# Nanobody replacements against an Arthrobacter DUF559 protein

The target is a DUF559 domain-containing protein from Arthrobacter, and the sequence used may represent a single domain of it.

Target sequence: MRLILARTKLGEPVLNHVIRNSWGQPAVWPDAAYPEHRLALQYDGGHHSDPVQAARDRKRQEVTERLGWTELRIFKDDLDGDKPFVVEKVRATLQGLLRRQASGTWGSAP

Starting nanobody (VHH) sequence: EVQLVESGGGVVQPGGSLRLSCVASRIIVSKYILAWYRQTPGNQRDWLATIDPGGYTNYADSVKGRFTVSRDNAKNTVYLQMNSLRPEDTALYYCRDIFHNYWGQGTLVTVSS

Computed backbone of the complex, before any changes:
């Protein structure tokens, strides 16, 4: 994922960013991030049938968005092939965030 | 459960046109990025087009200028208008909600003389 994105015009994501709460405590550890845009990337390992993991993922997403970040989940389907879709996925998400900022609208992604 | 249903596939001659539809339930299509893909036997699904909540679109080079994605919010439906069809456009076409990773069942397009 990182190497695919690093070779594009999107720029290299940060791999060690920690999203902190209003008290400065660590709250979310994204697999990759674009902190300038408050975009957090989380790889989904394909464990769709585990309800415990699904609840943890849902809670993580809620915390991430409450802190003013956008969580974008990256699936195996996004990484397969010669021209992986993850590039378009990140590009479209970033453009949506940038357009909302340009319109004077601040907030979480949908 | 989110459900995406593609329709509008069929047989068409080269140079012809088709419009595919993707009707969604349990999501509002104008709030999410939707994408069209196609797949030929033995190959991975190829991305073709995206439409975002603002109505902005992007296309793969292989279809740019020939395919147009659009949306009808009242019908909760995304469309793919395919013009100037070629035999190499023959494939199973899918609609995808990329945020939740839901896929439709696909609709078959055959371009042959």
């Amino acid at each position: 994922m990182r190497l695919i994105l690093a070779r594009t015009k999107l720029g290299e994501p940060v791999l060690n960013h920690v999203i902190r709460n209003s008290w400065g405590q660590p709250a979310v550890w994204p697999d990759a991030a674009y902190p300038e845009h408050r975009l957090a990337l989380q790889y989904d390992g394909g464990h769709h049938s585990d309800p415990v993991q699904a609840a943890r993922d849902r809670k993580r997403q809620e915390v991430t968005e409450r802190l003013g970040w956008t969580e974008l989940r990256i699936f195996k389907d996004d990484l397969d092939g010669d021209k992986p879709f993850v590039v378009e996925k990140v590009r479209a998400t970033l453009q949506g965030l940038l357009r909302r900022q340009a319109s004077g609208t601040w907030g979480s992604a949908p | 459960e989110v459900q995406l249903v593609e329709s509008g596939g069929g047989v068409v001659q080269p140079g012809g046109s088709l419009r595919l539809s993707c009707v969604a339930s349990r999501i509002i299509v104008s709030k999410y990025i939707l994408a069209w893909y196609r797949q030929t036997p033995g190959n991975q699904r190829d991305w073709l087009a995206t439409i975002d909540p603002g109505g902005y679109t992007n296309y793969a080079d292989s279809v740019k200028g020939r395919f147009t994605v659009s949306r009808d919010n009242a019908k909760n439906t995304v469309y793919l208008q395919m013009n100037s069809l070629r035999p190499e456009d023959t494939a199973l076409y899918y609609c995808r909600d990329i945020f939740h990773n839901y896929w439709g069942q696909g609709t078959l397009v055959t371009v042959s003389s």

The site on the target comprises helical residues D77, D78, F85, E88, K89, R91, A92 and R99, together with loop residues F75, D80, G81, K83 and P84. It mixes hydrophobic surface with charges of both signs. Numbering runs sequentially along each chain and follows no antibody scheme.

All structures and effects on binding described here come from computation rather than measurement. Each candidate is built from, and compared with, the best design so far, called the reference. The starting nanobody is the first reference.

## T50Y

T50Y, in CDR2, is predicted to boost binding. The threonine packs against and hydrogen-bonds to target E88, and the tyrosine does the same while also reaching target F85 and A92. Its ring plausibly covers this hydrophobic patch better, although binder I33 and Y37 lose their packing there. Binder W47 gains a hydrogen bond to the target K83 backbone, and binder R96 now packs on target D77. This candidate becomes the reference.

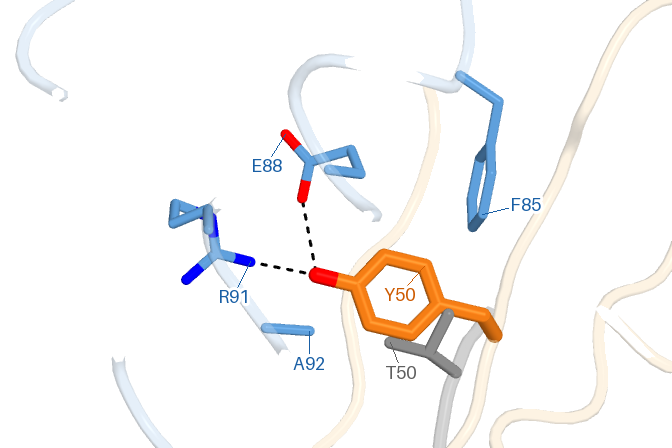
T50Y near target F85, E88, R91 and A92, with the old side chain in gray, the new one in orange and target residues in blue. Only one of the repeated predictions is pictured each time, with dashes for its possible hydrogen bonds; a bond that most other predictions lack is treated as absent in the text.

## Y32R + R96D + I98M + H100F

This combination is predicted to diminish binding sharply, and it yields no reliable bound arrangement. In the reference, CDR3 residue R96 forms a salt bridge with target D78, and I98 packs against target F85 and K89. Binder Y32 and H100 make little or no contact. An aspartate facing target D77 and D78 could be repelled, but no single replacement is isolated.

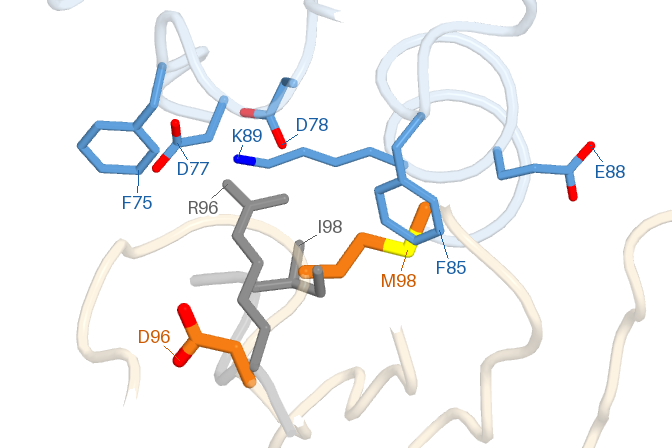
R96D and I98M, overlaid on the reference pose, near target D77, D78, F85 and K89.

## K31R + Y32K + Y50T + Y56F

Predicted binding is greatly diminished by these replacements. CDR1 positions 31 and 32 have no stable target contact before or after. T50 keeps the hydrogen bond to target E88 but gives up the tyrosine's packing, and CDR2 position 56 moves from target R99 to Q95. The hydrogen bonds from binder W47 and N101 to target K83 and D77 also disappear. Undoing the favorable T50Y probably accounts for part of the decline.

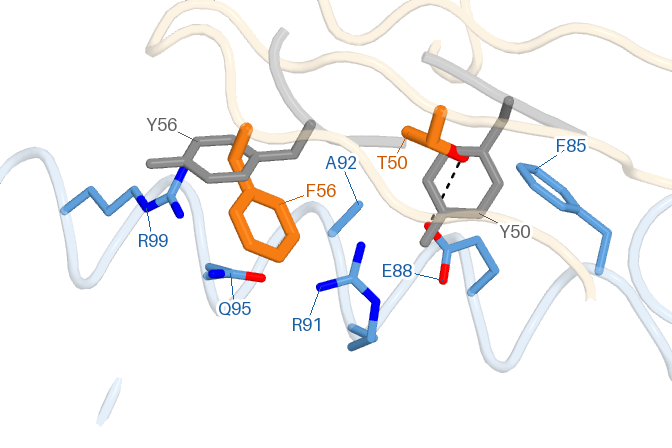
Y50T and Y56F near target F85, E88, Q95 and R99.

## A35D + Y50E + N58W + R96E

Together these are predicted to diminish binding severely, leaving the nanobody without a dependable placement. In the reference, binder A35 grazes target F85, Y50 and N58 hydrogen-bond to target E88, and R96 pairs with target D78. The candidate thus brings acids toward a hydrophobic ring and acidic target residues, a likely mismatch, though individual effects cannot be separated.

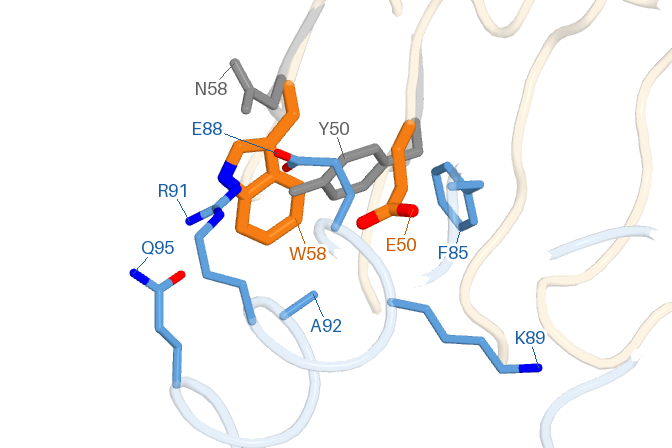
Y50E and N58W, superposed on the reference pose, near target F85, E88 and R91.

## Y32W

Y32W is predicted to leave binding essentially unchanged. Neither aromatic side chain at this CDR1 position touches the target consistently, so the larger ring appears to add nothing. The reference keeps Y32.

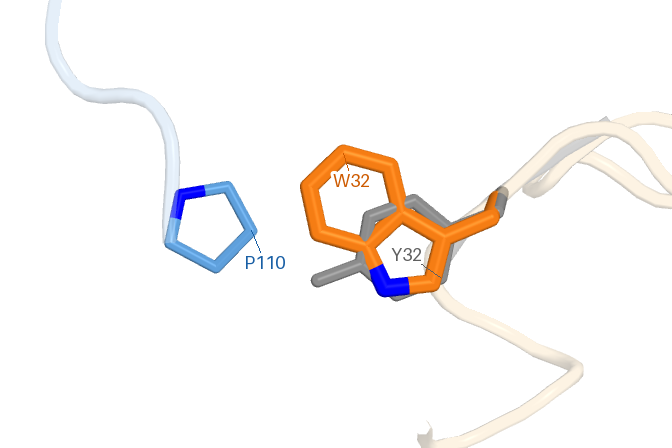
Y32W shown with target P110.

## I98K

With I98K, binding is predicted to diminish steeply, and no credible complex emerges. The CDR3 isoleucine packs on target F85 and K89 and hydrogen-bonds to K89 through the backbone. Lysine would put a positive charge beside both a phenyl ring and another lysine, which probably makes it a poor fit.

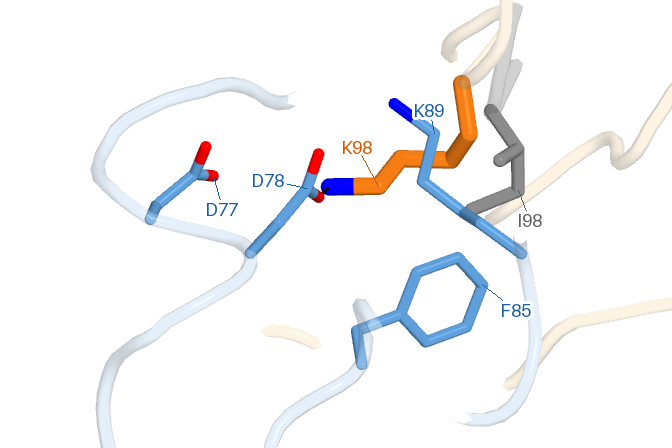
I98K near target D77, D78, F85 and K89.

## Y50H

Y50H is predicted to diminish binding. Histidine retains the packing on target F85 and E88 and the hydrogen bond to E88, but it does not reach A92. Binder W47 also loses its bond to the target K83 backbone. The smaller, more polar ring may cover the patch less well than tyrosine.

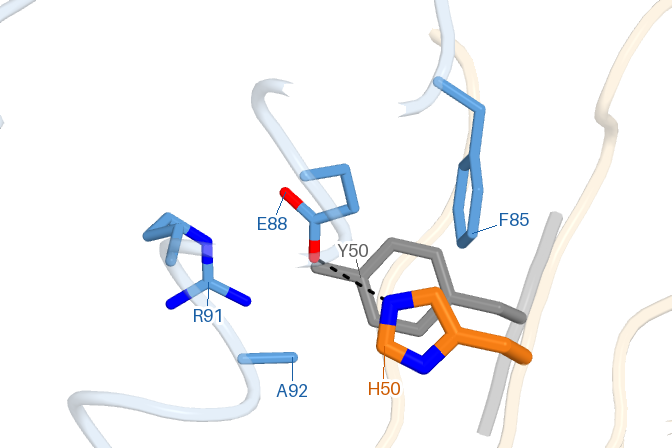
Y50H near target F85, E88, R91 and A92.

## I33F + Y56F + N58D + R96V

Here the prediction is for much diminished binding, with no trustworthy pose. In the reference, binder I33 brushes target F85 and A92, and Y56 rests on target R99. N58D places an acid where asparagine hydrogen-bonds to target E88, while R96V removes the charge that pairs with target D78. Either could be costly, but the combination does not distinguish them.

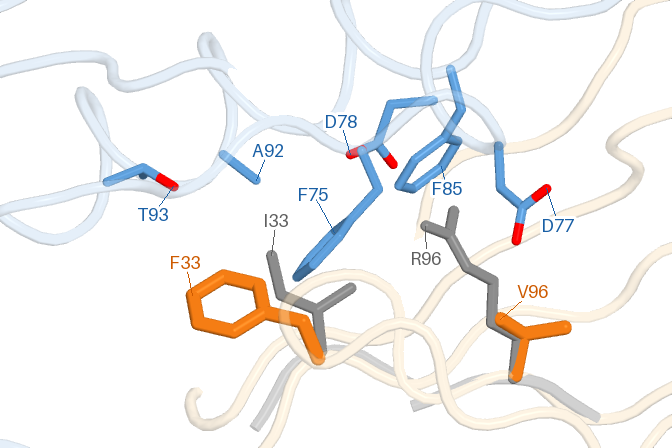
I33F and R96V, overlaid on the reference pose, near target D77, D78, F85 and A92.

## Y50H + Y56D + N58Y + F99H

These replacements are predicted to diminish binding markedly. Binder D56 forms a salt bridge with target R99, but H50 loses contact with target A92, and Y58 hydrogen-bonds to target Q95 instead of E88. Neither position 50 nor 58 now hydrogen-bonds to E88. CDR3 position 99 stays peripheral. The new charge pair evidently does not offset the other changes, which include the unfavorable Y50H.

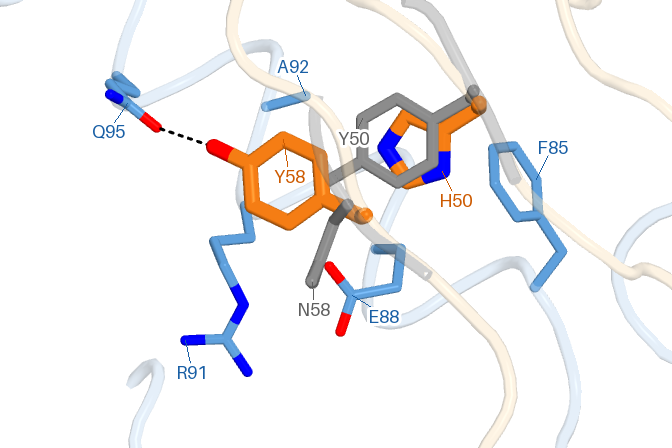
Y50H and N58Y near target F85, E88, A92 and Q95.

## Y56P + R96T + I98E + F99M

Binding is predicted to be heavily diminished, and the complex cannot be modelled with confidence. The candidate removes the ring that rests on target R99, the arginine paired with target D78 and the isoleucine against target F85 and K89. Binder F99 has only marginal contacts to lose. With so much altered, the cause remains unassigned.

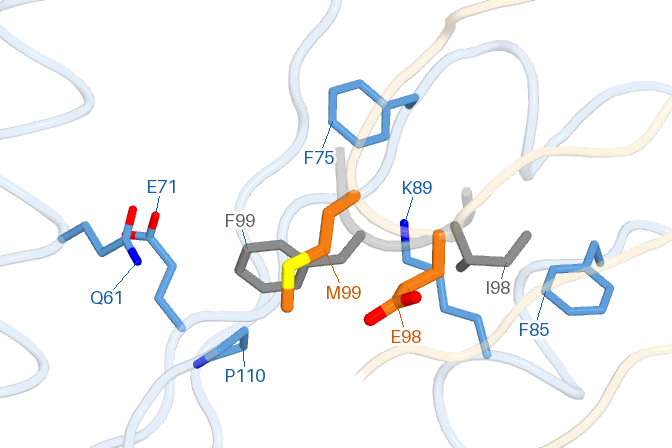
F99M and I98E, superposed on the reference pose, near target Q61, F75, F85 and K89.

## H100L

H100L, in CDR3, is predicted to diminish binding. Both side chains only skim target F75, and leucine also grazes target P110. Binder R96 stops packing on target D77, but these small differences do not clearly explain the result.

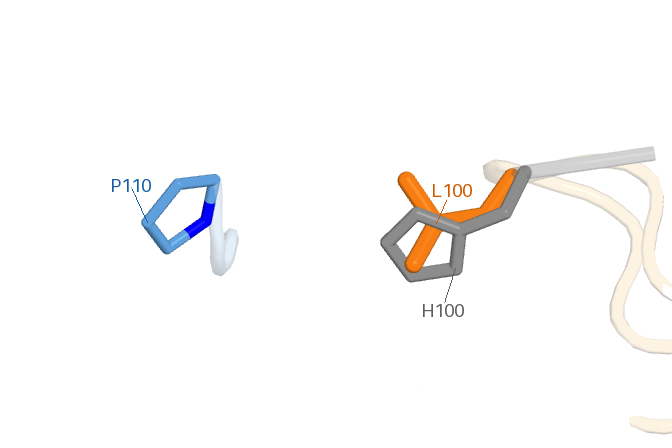
H100L shown with target P110.

## I33M + Y50P + Y56H + F99N

This set is predicted to boost binding. Binder M33 packs on target F85, which isoleucine only brushes. P50 keeps the packing on target F85 and E88, while giving up the A92 contact and the E88 hydrogen bond. H56 stays against target R99 and adds a hydrogen bond to it, and binder N99 remains peripheral.

Elsewhere, binder N58 regains packing on target E88, and R96 loses its packing on target D77. Better coverage of F85 and the new bond to target R99 may explain the gain, though no replacement can be credited alone. All four are carried forward in the new reference.

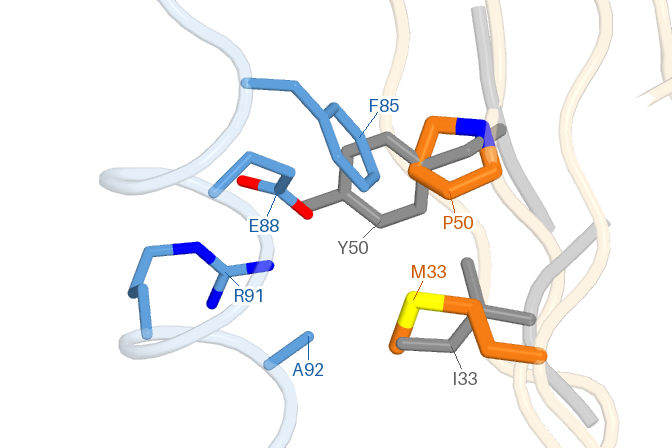
Y50P and I33M near target F85, E88, R91 and A92.

## N101V

Replacing CDR3 residue N101 with valine is predicted to diminish binding. Asparagine packs on target F75 and D77 and hydrogen-bonds to D77, whereas valine keeps only the F75 contact. The nanobody shifts, and binder M33 and P50 leave target F85. The amide's bond to D77 may help hold the orientation.

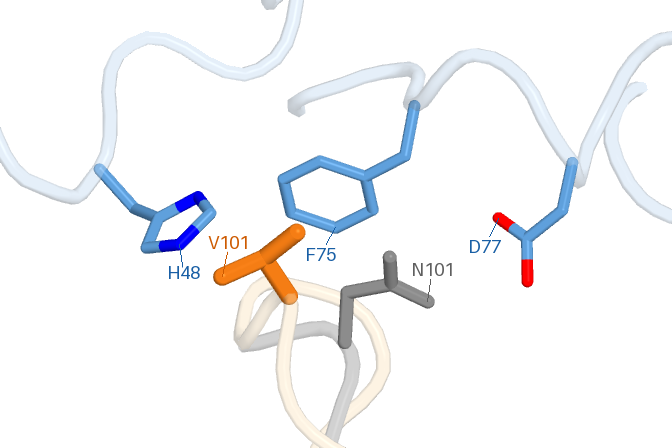
N101V near target H48, F75 and D77.

## I98R

I98R is predicted to diminish binding drastically, and no convincing pose remains. As with lysine, a long cation replaces the isoleucine that lies against target F85 and K89. Both results suggest that this spot disfavors positive charge.

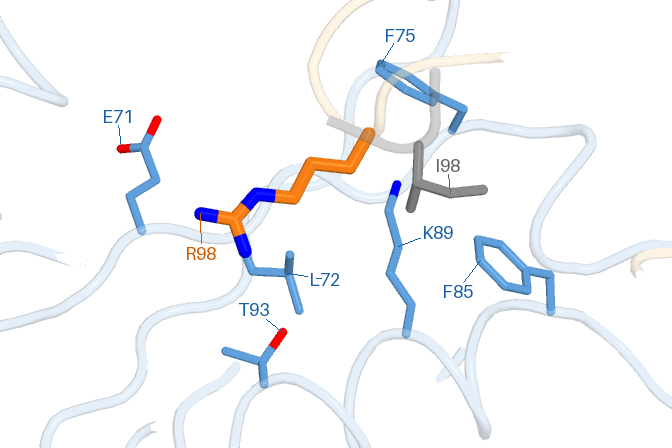
I98R near target L72, F75, F85 and K89.

## R96L

On its own, R96L is predicted to diminish binding sharply, with the bound arrangement left uncertain. Leucine cannot form the arginine's salt bridge with target D78. That pairing appears to matter far more than any repulsion between the arginine and nearby target K89.

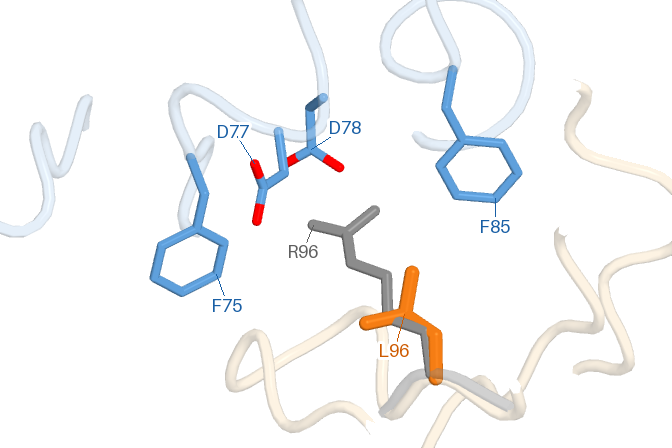
R96L, overlaid on the reference pose, near target F75, D77, D78 and F85.

## P50T + H56T + N58T + I98V

The combination is predicted to diminish binding. Binder V98 preserves the isoleucine's contacts, and T58 adds a hydrogen bond to target R91. However, T50 no longer packs on target E88, and T56 hydrogen-bonds to target R99 without packing on it. Binder M33 leaves target F85, and binder D52 loses its salt bridge with target R99. A generally looser interface is a plausible explanation.

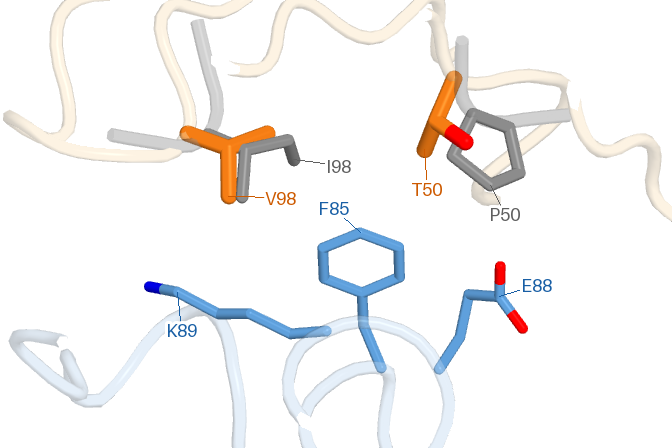
I98V and P50T near target F85, E88 and K89.

## R96E

Reversing the charge with R96E is predicted to diminish binding greatly. The salt bridge with target D78 is gone, and the glutamate finds no stable partner, probably because target D77 and D78 repel it. The nanobody moves, pairing its D61 with target K83 but losing the packing of M33 on target F85 and of N101 on target F75.

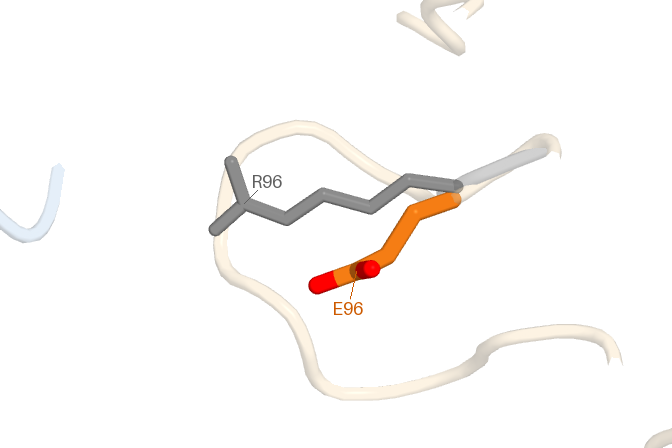
R96E, with the reference binder overlaid on the candidate's pose and no target residue close enough to draw.

## Final design and what the target favors

The best design overall carries I33M + T50P + Y56H + F99N relative to the start. It is predicted to bind better than the starting nanobody, and its interface is modelled with confidence.

Final sequence: EVQLVESGGGVVQPGGSLRLSCVASRIIVSKYMLAWYRQTPGNQRDWLAPIDPGGHTNYADSVKGRFTVSRDNAKNTVYLQMNSLRPEDTALYYCRDINHNYWGQGTLVTVSS

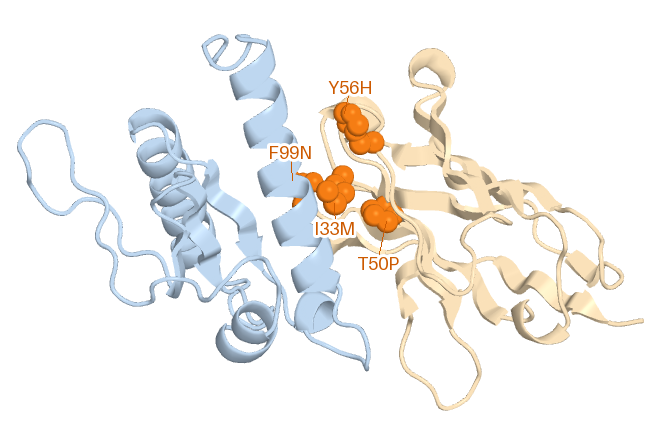
The final complex, with the target in pale blue, the binder in pale orange and side chains that differ from the start as orange spheres.

The predictions favor a binder that answers the acidic pair D77 and D78 on the target. Arginine at binder position 96 pairs with D78, and every candidate lacking it fares far worse. Asparagine at position 101 is preferred to valine and hydrogen-bonds to D77. Framework residues W103 and R45 also engage D77, while Q44 meets target D80 and G81, although these binder positions are not varied.

Around target F85, the predictions favor uncharged packing, supplied by binder M33, W47, P50 and I98. Position 98 suits a hydrophobic side chain, with isoleucine the best supported. At position 50, tyrosine outperforms threonine and histidine, while proline is supported only in combination. Along the rest of the site, the favored design hydrogen-bonds to target E88 through N58 and holds target R99 with D52 and H56.

The changes to avoid are removing or reversing the charge at binder position 96, placing lysine or arginine at 98, and introducing valine at 101 or leucine at 100. A larger ring at position 32 brings no predicted benefit, and a new salt bridge or hydrogen bond does not rescue the candidates that give up established contacts.